# Minibinder design against a type VI secretion protein

The target was a type VI secretion protein from Pseudomonadota.

Target sequence: MPIVDLVQRNEARRPPEDQRFLLSSFPAPDNDQPPRLVISAPALGALPPRPYLAISCESKISRLQLVLDEPAKPNKIRIQLFKDERPVSAAYQWQVLDDAGLVVDAGRGLQAISLLRNMGGGQRLRLESDYPRLHGLVFDAEGLGELIEQERQACRW

Starting binder: MSEEKKKETKELRKKVKKLMKNLGEDDNYFEKLEEIVKEFFSIFSKEELGGLTKEELMNMNPEELLEAIEEFLKKQ

All structures here were computed, and every change in binding is a prediction rather than a measurement.

## The binder's loops and their neighbours

Round 1 combined Leu33→Tyr, Met58→Ser, Met60→Ile and Glu64→Leu. The model judged this variant far less likely to bind, so the starting design remained the parent, the design on which further mutations were made. Binder Leu33 and Met58 had rested against target Leu110, and the backbones of Met58 and Met60 had hydrogen-bonded to that residue's backbone. The variant could not be placed reliably. Disturbing the hydrophobic surroundings of Leu110 was a plausible cause, though no single mutation could be blamed.

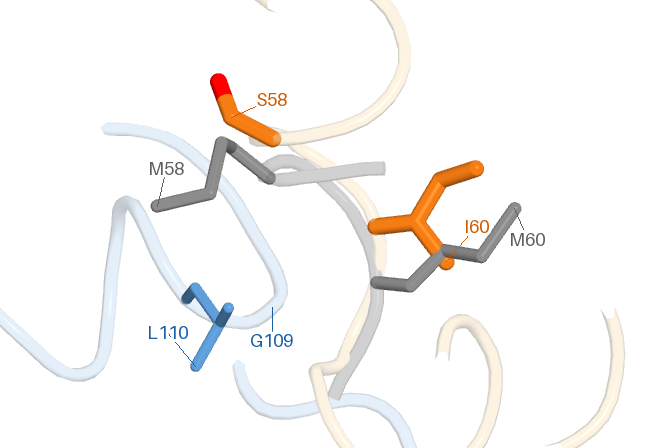
Met58→Ser and Met60→Ile are overlaid on the parent's pose near target Gly109 and Leu110, with old side chains gray, new ones orange and target residues blue. Dashes in these pictures mark polar contacts in a single prediction; the text counts only contacts that most of the models share.

In round 2, Tyr29→Asp made binding more likely by the model, and the variant became the parent. The tyrosine, in helix 2, had no consistent target contact, and the aspartate only grazed target Trp157. Binder Asn61 also lost its contacts with target Ser62. Neither change explained the gain.

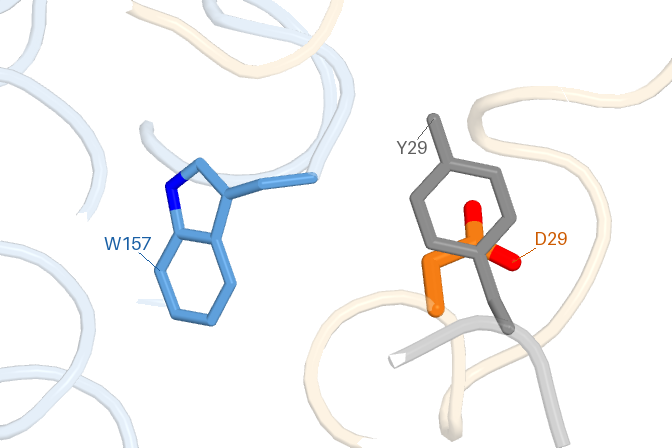
Tyr29→Asp is shown with target Trp157.

Leu23→Phe, Asp26→Val, Asn61→Leu and Glu63→His came together in round 3. Predicted binding became far less likely, and the parent was kept. Binder Asn61 had hydrogen-bonded to the backbone of target Lys60, and Glu63 had formed salt bridges with target Lys60 and Arg156. The variant had no dependable pose. Leucine's side chain cannot hydrogen-bond and histidine carries no negative charge, so the set may have stripped polar partners from a basic patch.

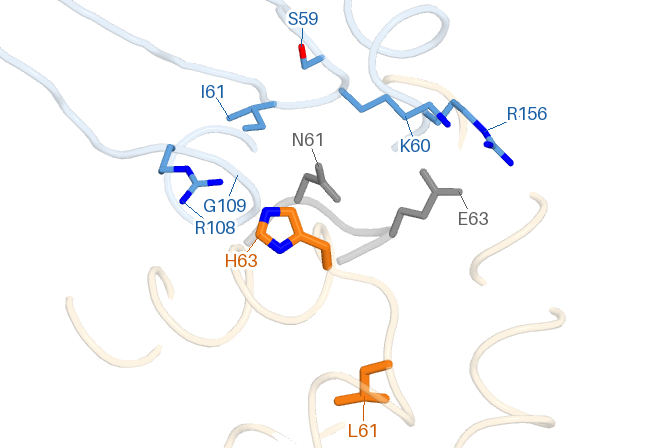
Glu63→His and Asn61→Leu are overlaid on the parent's pose near target Lys60, Ile61, Arg108 and Arg156.

Round 4 tested Asn59→Asp alone, which the model found less likely to bind; it was dropped. The backbone of binder Asn59, in helix 3, had hydrogen-bonded to target Arg108, whereas the aspartate only brushed that arginine. Binder Asn61 also lost its bond to target Lys60, and Pro62 its packing against target Trp157. In this parent, the loss seemed to reflect a small shift of the whole segment.

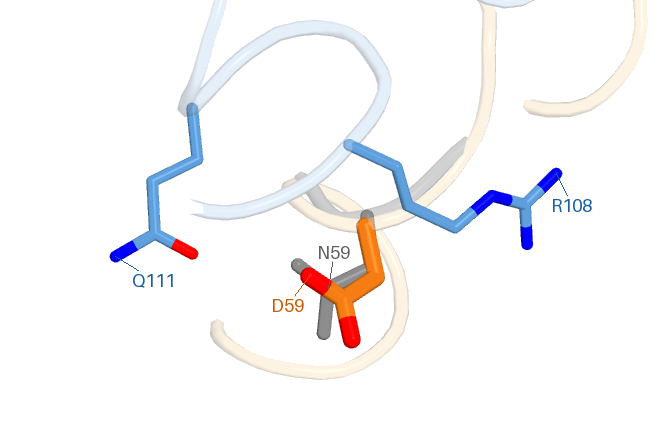
Asn59→Asp is shown with target Arg108 and Gln111.

## The surface around target Leu110 and Arg117

Round 5 introduced Lys6→Arg, Asp26→Ser, Glu31→Asp and Leu33→Ile. The result was more likely to bind, according to the model, and all four were carried forward. Binder Asp31 kept the salt bridge to target Arg117, Ile33 still packed against target Leu110, and Arg6 had no lasting target contact. Ser26 gained a hydrogen bond from its backbone to target Arg152, which Asp26 had only skimmed. That bond may have helped, but its share was not isolated.

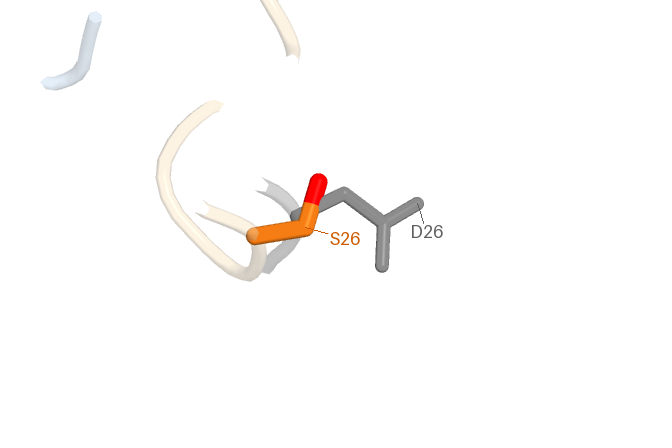
Asp26→Ser is shown, with no target residue close enough to draw.

With Leu65→Phe in round 6, the predicted likelihood of binding rose, giving a new parent. Both side chains, in helix 4, packed against target Leu110, and the larger aromatic ring probably covered it more fully. Elsewhere, binder Glu34 gained a salt bridge to target Arg117 and Asn59 settled against target Arg108, while some contacts with target Arg108, Arg152 and Arg156 disappeared.

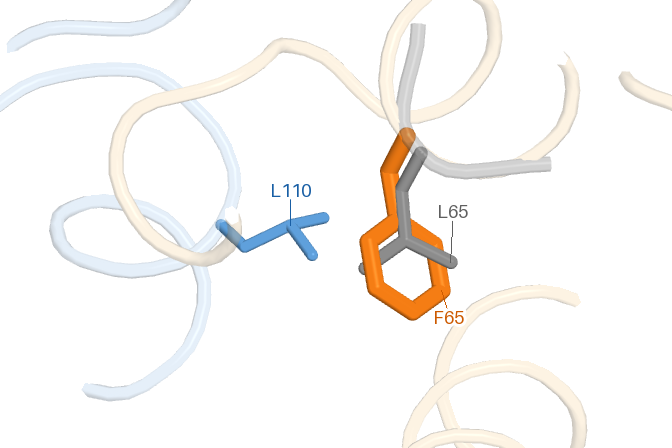
Leu65→Phe is shown with target Leu110.

Round 7 brought Phe30→Leu, Glu34→Gln, Met60→Thr and Asn61→Ile. The model rated the variant far less likely to bind, and it was discarded. Binder Phe30 had lain across target Leu110, Ile113, Ser114 and Arg117, Glu34 had paired with Arg117, and Met60 had supplied a backbone bond to Leu110. No convincing complex emerged. Leucine may have been too small to replace the ring, although branched side chains at 60 and 61 could also have distorted the loop.

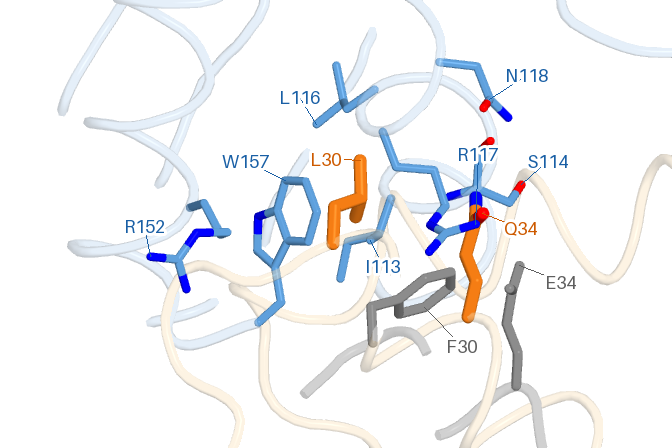
Phe30→Leu and Glu34→Gln are overlaid on the parent's pose near target Ile113, Ser114 and Arg117.

Glu4→Lys, in round 8, left the modelled chance of binding about the same and was not adopted. Neither residue at this helix 1 position made steady contact with the target, which probably explained why reversing the charge mattered so little.

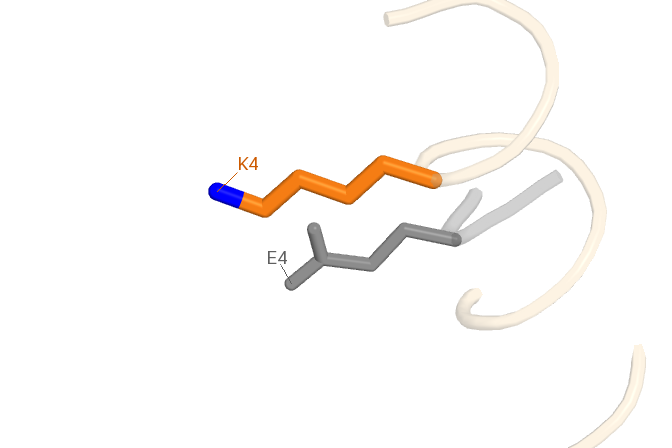
Glu4→Lys is shown, with no target residue within drawing range.

Round 9 joined Asp27→Ser, Leu57→Met and Phe65→Pro. Binding was predicted to be far less likely, and the parent stood. Binder positions 27 and 57 had only marginal contacts to begin with, but Pro65 scarcely reached target Leu110, where the phenylalanine had packed. Proline also lacks a backbone NH and may have strained helix 4, making it the leading suspect. New hydrogen bonds from binder Asn61 to the target backbone did not rescue the design.

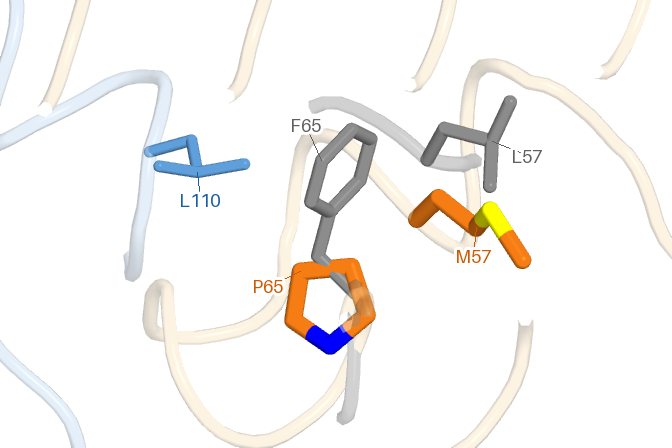
Phe65→Pro and Leu57→Met are shown with target Leu110.

## The start of helix 4 and the flanking arginines

In round 10, Pro62→Ala was about as likely to bind as the parent, by the model, and was not kept. Binder Pro62, at the start of helix 4, had nestled against target Leu110, Ile113 and Trp157. Alanine made only light contact, while binder Glu63 gained a salt bridge with target Arg156. The new charge pair may have offset the lost packing.

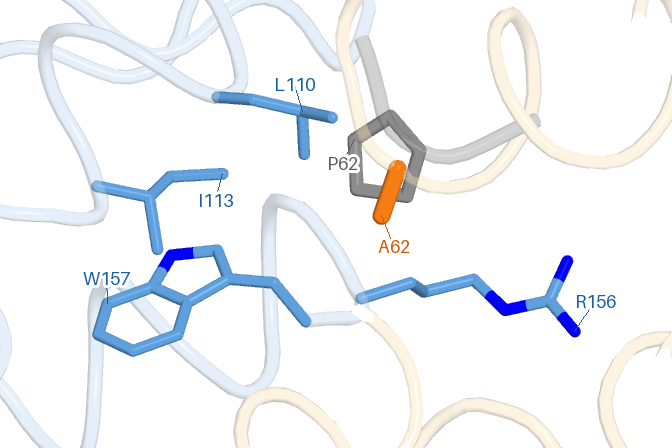
Pro62→Ala is shown with target Leu110, Ile113, Arg156 and Trp157.

Phe30→Tyr, Asn59→Asp and Asn61→Leu made up round 11. The model considered this combination far less likely to bind, so the parent stayed. With no trustworthy pose, the new contacts were unknown. Tyrosine may have forced a hydroxyl into the largely nonpolar site of binder Phe30. However, this was also another failed set with a hydrophobic residue at 61, and the causes could not be separated.

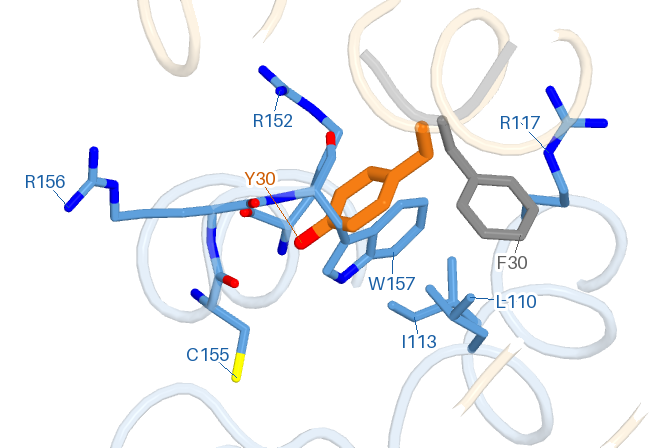
Phe30→Tyr is overlaid on the parent's pose near target Leu110, Ile113, Arg117 and Trp157.

Round 12 tried Asp31→Ile, Pro62→Thr and Glu64→Leu. The predicted chance of binding fell sharply, and none was retained. Binder Ile31 could not continue the salt bridge to target Arg117. Thr62 packed against target Trp157 but no longer against Leu110 or Ile113, and binder Asn59 lost its backbone bond to target Arg108. Position 64 had no steady contact before or after. Since alanine had given up packing at 62 without harm, the lost acids or threonine's branched shape seemed likelier causes.

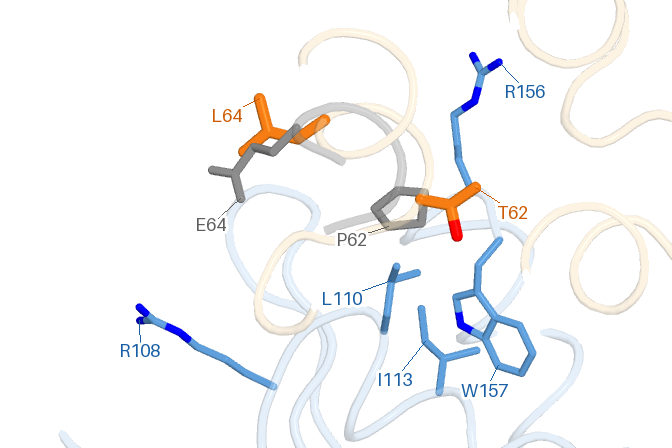
Pro62→Thr and Glu64→Leu are shown with target Arg108, Leu110, Ile113 and Trp157.

Val37→Lys, in round 13, made the binder less likely to bind in the model and was set aside. Neither side chain, in helix 2, engaged the target consistently. Binder Glu34 lost its salt bridge to target Arg117, while Glu64 gained one to target Arg108. The lysine may have disturbed the binder's own packing, but the contacts offered no clear explanation.

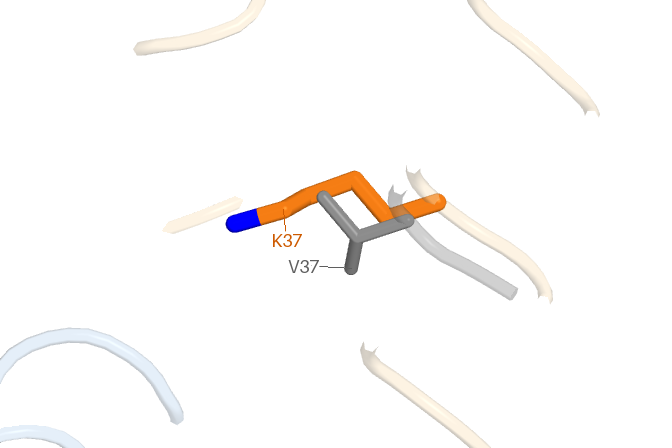
Val37→Lys is shown, with no target residue near enough to appear.

Round 14 returned to Asn59→Asp on its own. This time the predicted likelihood of binding was essentially unchanged, and the parent was retained. Binder Asp59 preserved both the backbone hydrogen bond and the packing with target Arg108. Comparison with round 4 suggested that keeping this backbone contact mattered more than adding a negative charge beside the arginine.

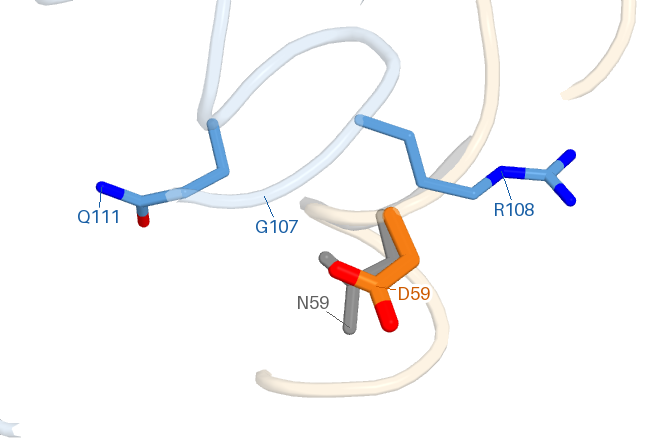
Asn59→Asp is shown with target Gly107, Arg108 and Gln111.

## Binder positions 61 to 64

Round 15 combined Asn22→Thr, Glu34→Met and Asn61→Ser. By the model, the variant was more likely to bind, and it became the parent. Binder Thr22 and Met34 had no steady target contact, so the salt bridge from 34 to target Arg117 was evidently dispensable here. Ser61, like the asparagine, only brushed the target near Lys60 and Gly109. Meanwhile, binder Leu23 packed against target Arg156 and Glu64 paired with target Arg108. A smaller residue at 61 may have let the binder settle, but the credit belonged to the set.

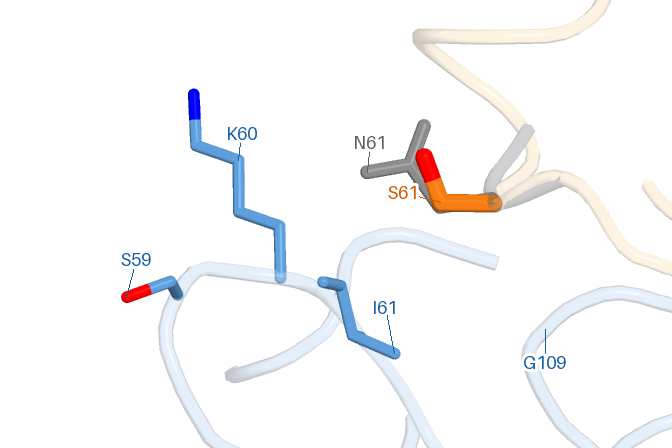
Asn61→Ser is shown with target Ser59, Lys60, Ile61 and Gly109.

Pro62→Tyr, alone in round 16, was far less likely to bind by prediction and was rejected. The tyrosine packed against the same target residues as proline: Leu110, Ile113 and Trp157. Yet binder Phe30 lost its packing with Leu110, Leu23 left target Arg156, and Ser26 lost its bond to target Arg152. The bulky ring probably wedged the surfaces apart, which fitted the tolerance of small alanine at this position.

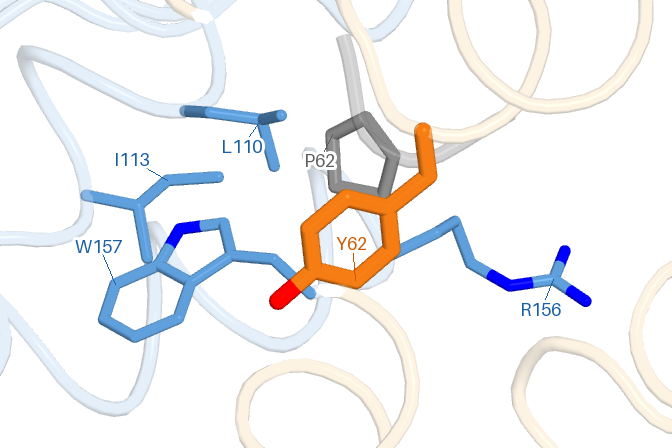
Pro62→Tyr is shown with target Leu110, Ile113, Arg156 and Trp157.

Round 17 made Arg13→Tyr, Pro62→Ala and Glu64→Gln. The model saw little difference in the likelihood of binding, and the parent remained. Binder position 13 had no regular target contact, Ala62 packed only against target Trp157, and neutral Gln64 gave up the salt bridge to target Arg108. As in round 10, binder Glu63 gained a salt bridge to target Arg156, perhaps compensating.

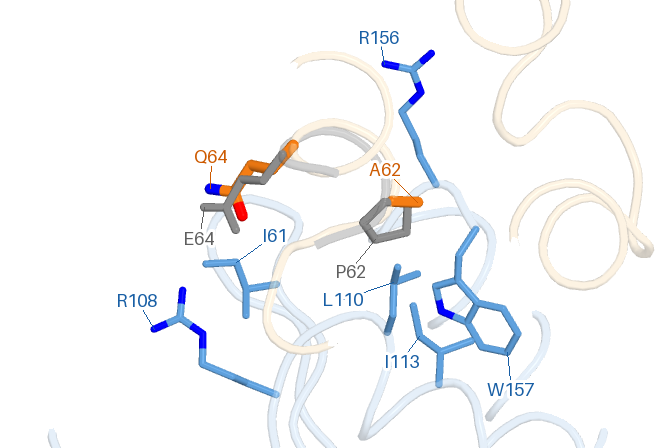
Pro62→Ala and Glu64→Gln are shown with target Ile61, Arg108, Leu110 and Trp157.

In round 18, Phe40→Leu, Asn59→Ser, Pro62→Ala and Glu63→Asp left predicted binding about as likely as before, and were not carried forward. Binder position 40 made no steady target contact. Ser59 kept the backbone bond to target Arg108, and Ala62 again touched only lightly. The acid at 63 switched partners from target Lys60 to Arg156, suggesting that either basic residue could serve.

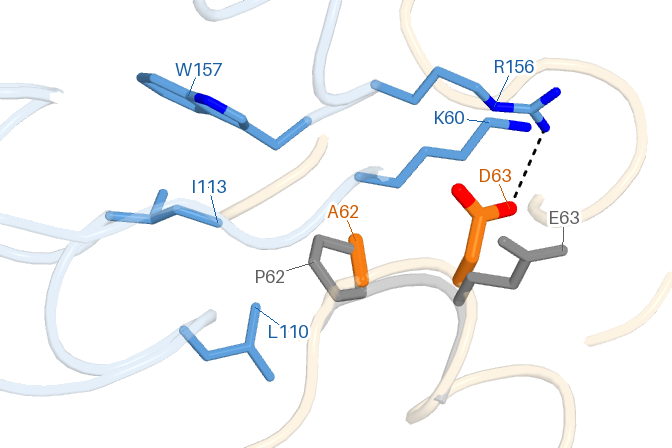
Pro62→Ala and Glu63→Asp are shown with target Lys60, Leu110, Arg156 and Trp157.

## What the target asked of a binder

The best design was the one from round 15. It carried Lys6→Arg, Asn22→Thr, Asp26→Ser, Tyr29→Asp, Glu31→Asp, Leu33→Ile, Glu34→Met, Asn61→Ser and Leu65→Phe. The model found it far more likely to bind than the start and was confident of its interface.

Final binder: MSEEKRKETKELRKKVKKLMKTLGESDNDFDKIMEIVKEFFSIFSKEELGGLTKEELMNMSPEEFLEAIEEFLKKQ

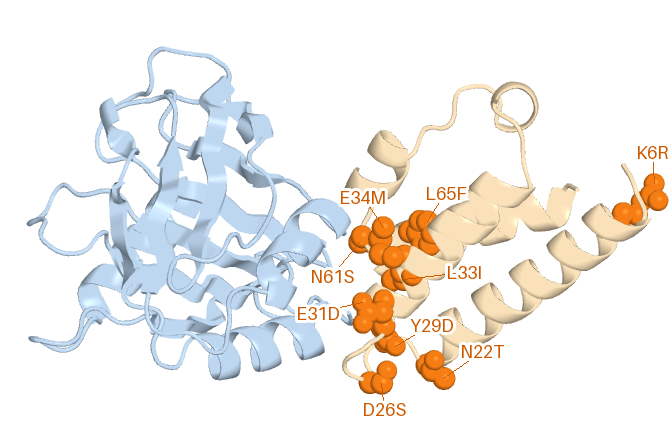
The final complex shows the target in pale blue and the binder in pale orange, with side chains that differ from the start as orange spheres.

The predictions favored a hydrophobic enclosure for target Leu110, built from binder Phe30, Ile33, Met58, Pro62 and Phe65, with Phe30 extending over target Ile113, Ser114 and Arg117. Single mutations supported phenylalanine over leucine at 65 and a small residue, proline or alanine, at 62. Backbone hydrogen bonds located this core, from binder Met58 and Met60 to target Leu110, and from Met58 to target Gln111.

Around the core, the predictions favored acids facing basic residues: binder Asp31 with target Arg117, Glu63 with target Lys60 or Arg156, and Glu64 with target Arg108, although the last pairing could be spared. The backbones of binder Leu23, Ser26 and Asn59 engaged target Arg156, Arg152 and Arg108, respectively. The favored designs also had a small polar residue at 61 and, for unclear reasons, aspartate at 29.

The clearest changes to avoid, by the model, were a bulky ring at binder position 62 and, less severely, lysine at 37. Replacing Phe30 or Met60, putting proline at 65, or placing hydrophobic residues at 31, 61 or 64 also accompanied large predicted losses, but only in combinations, so those warnings remained tentative.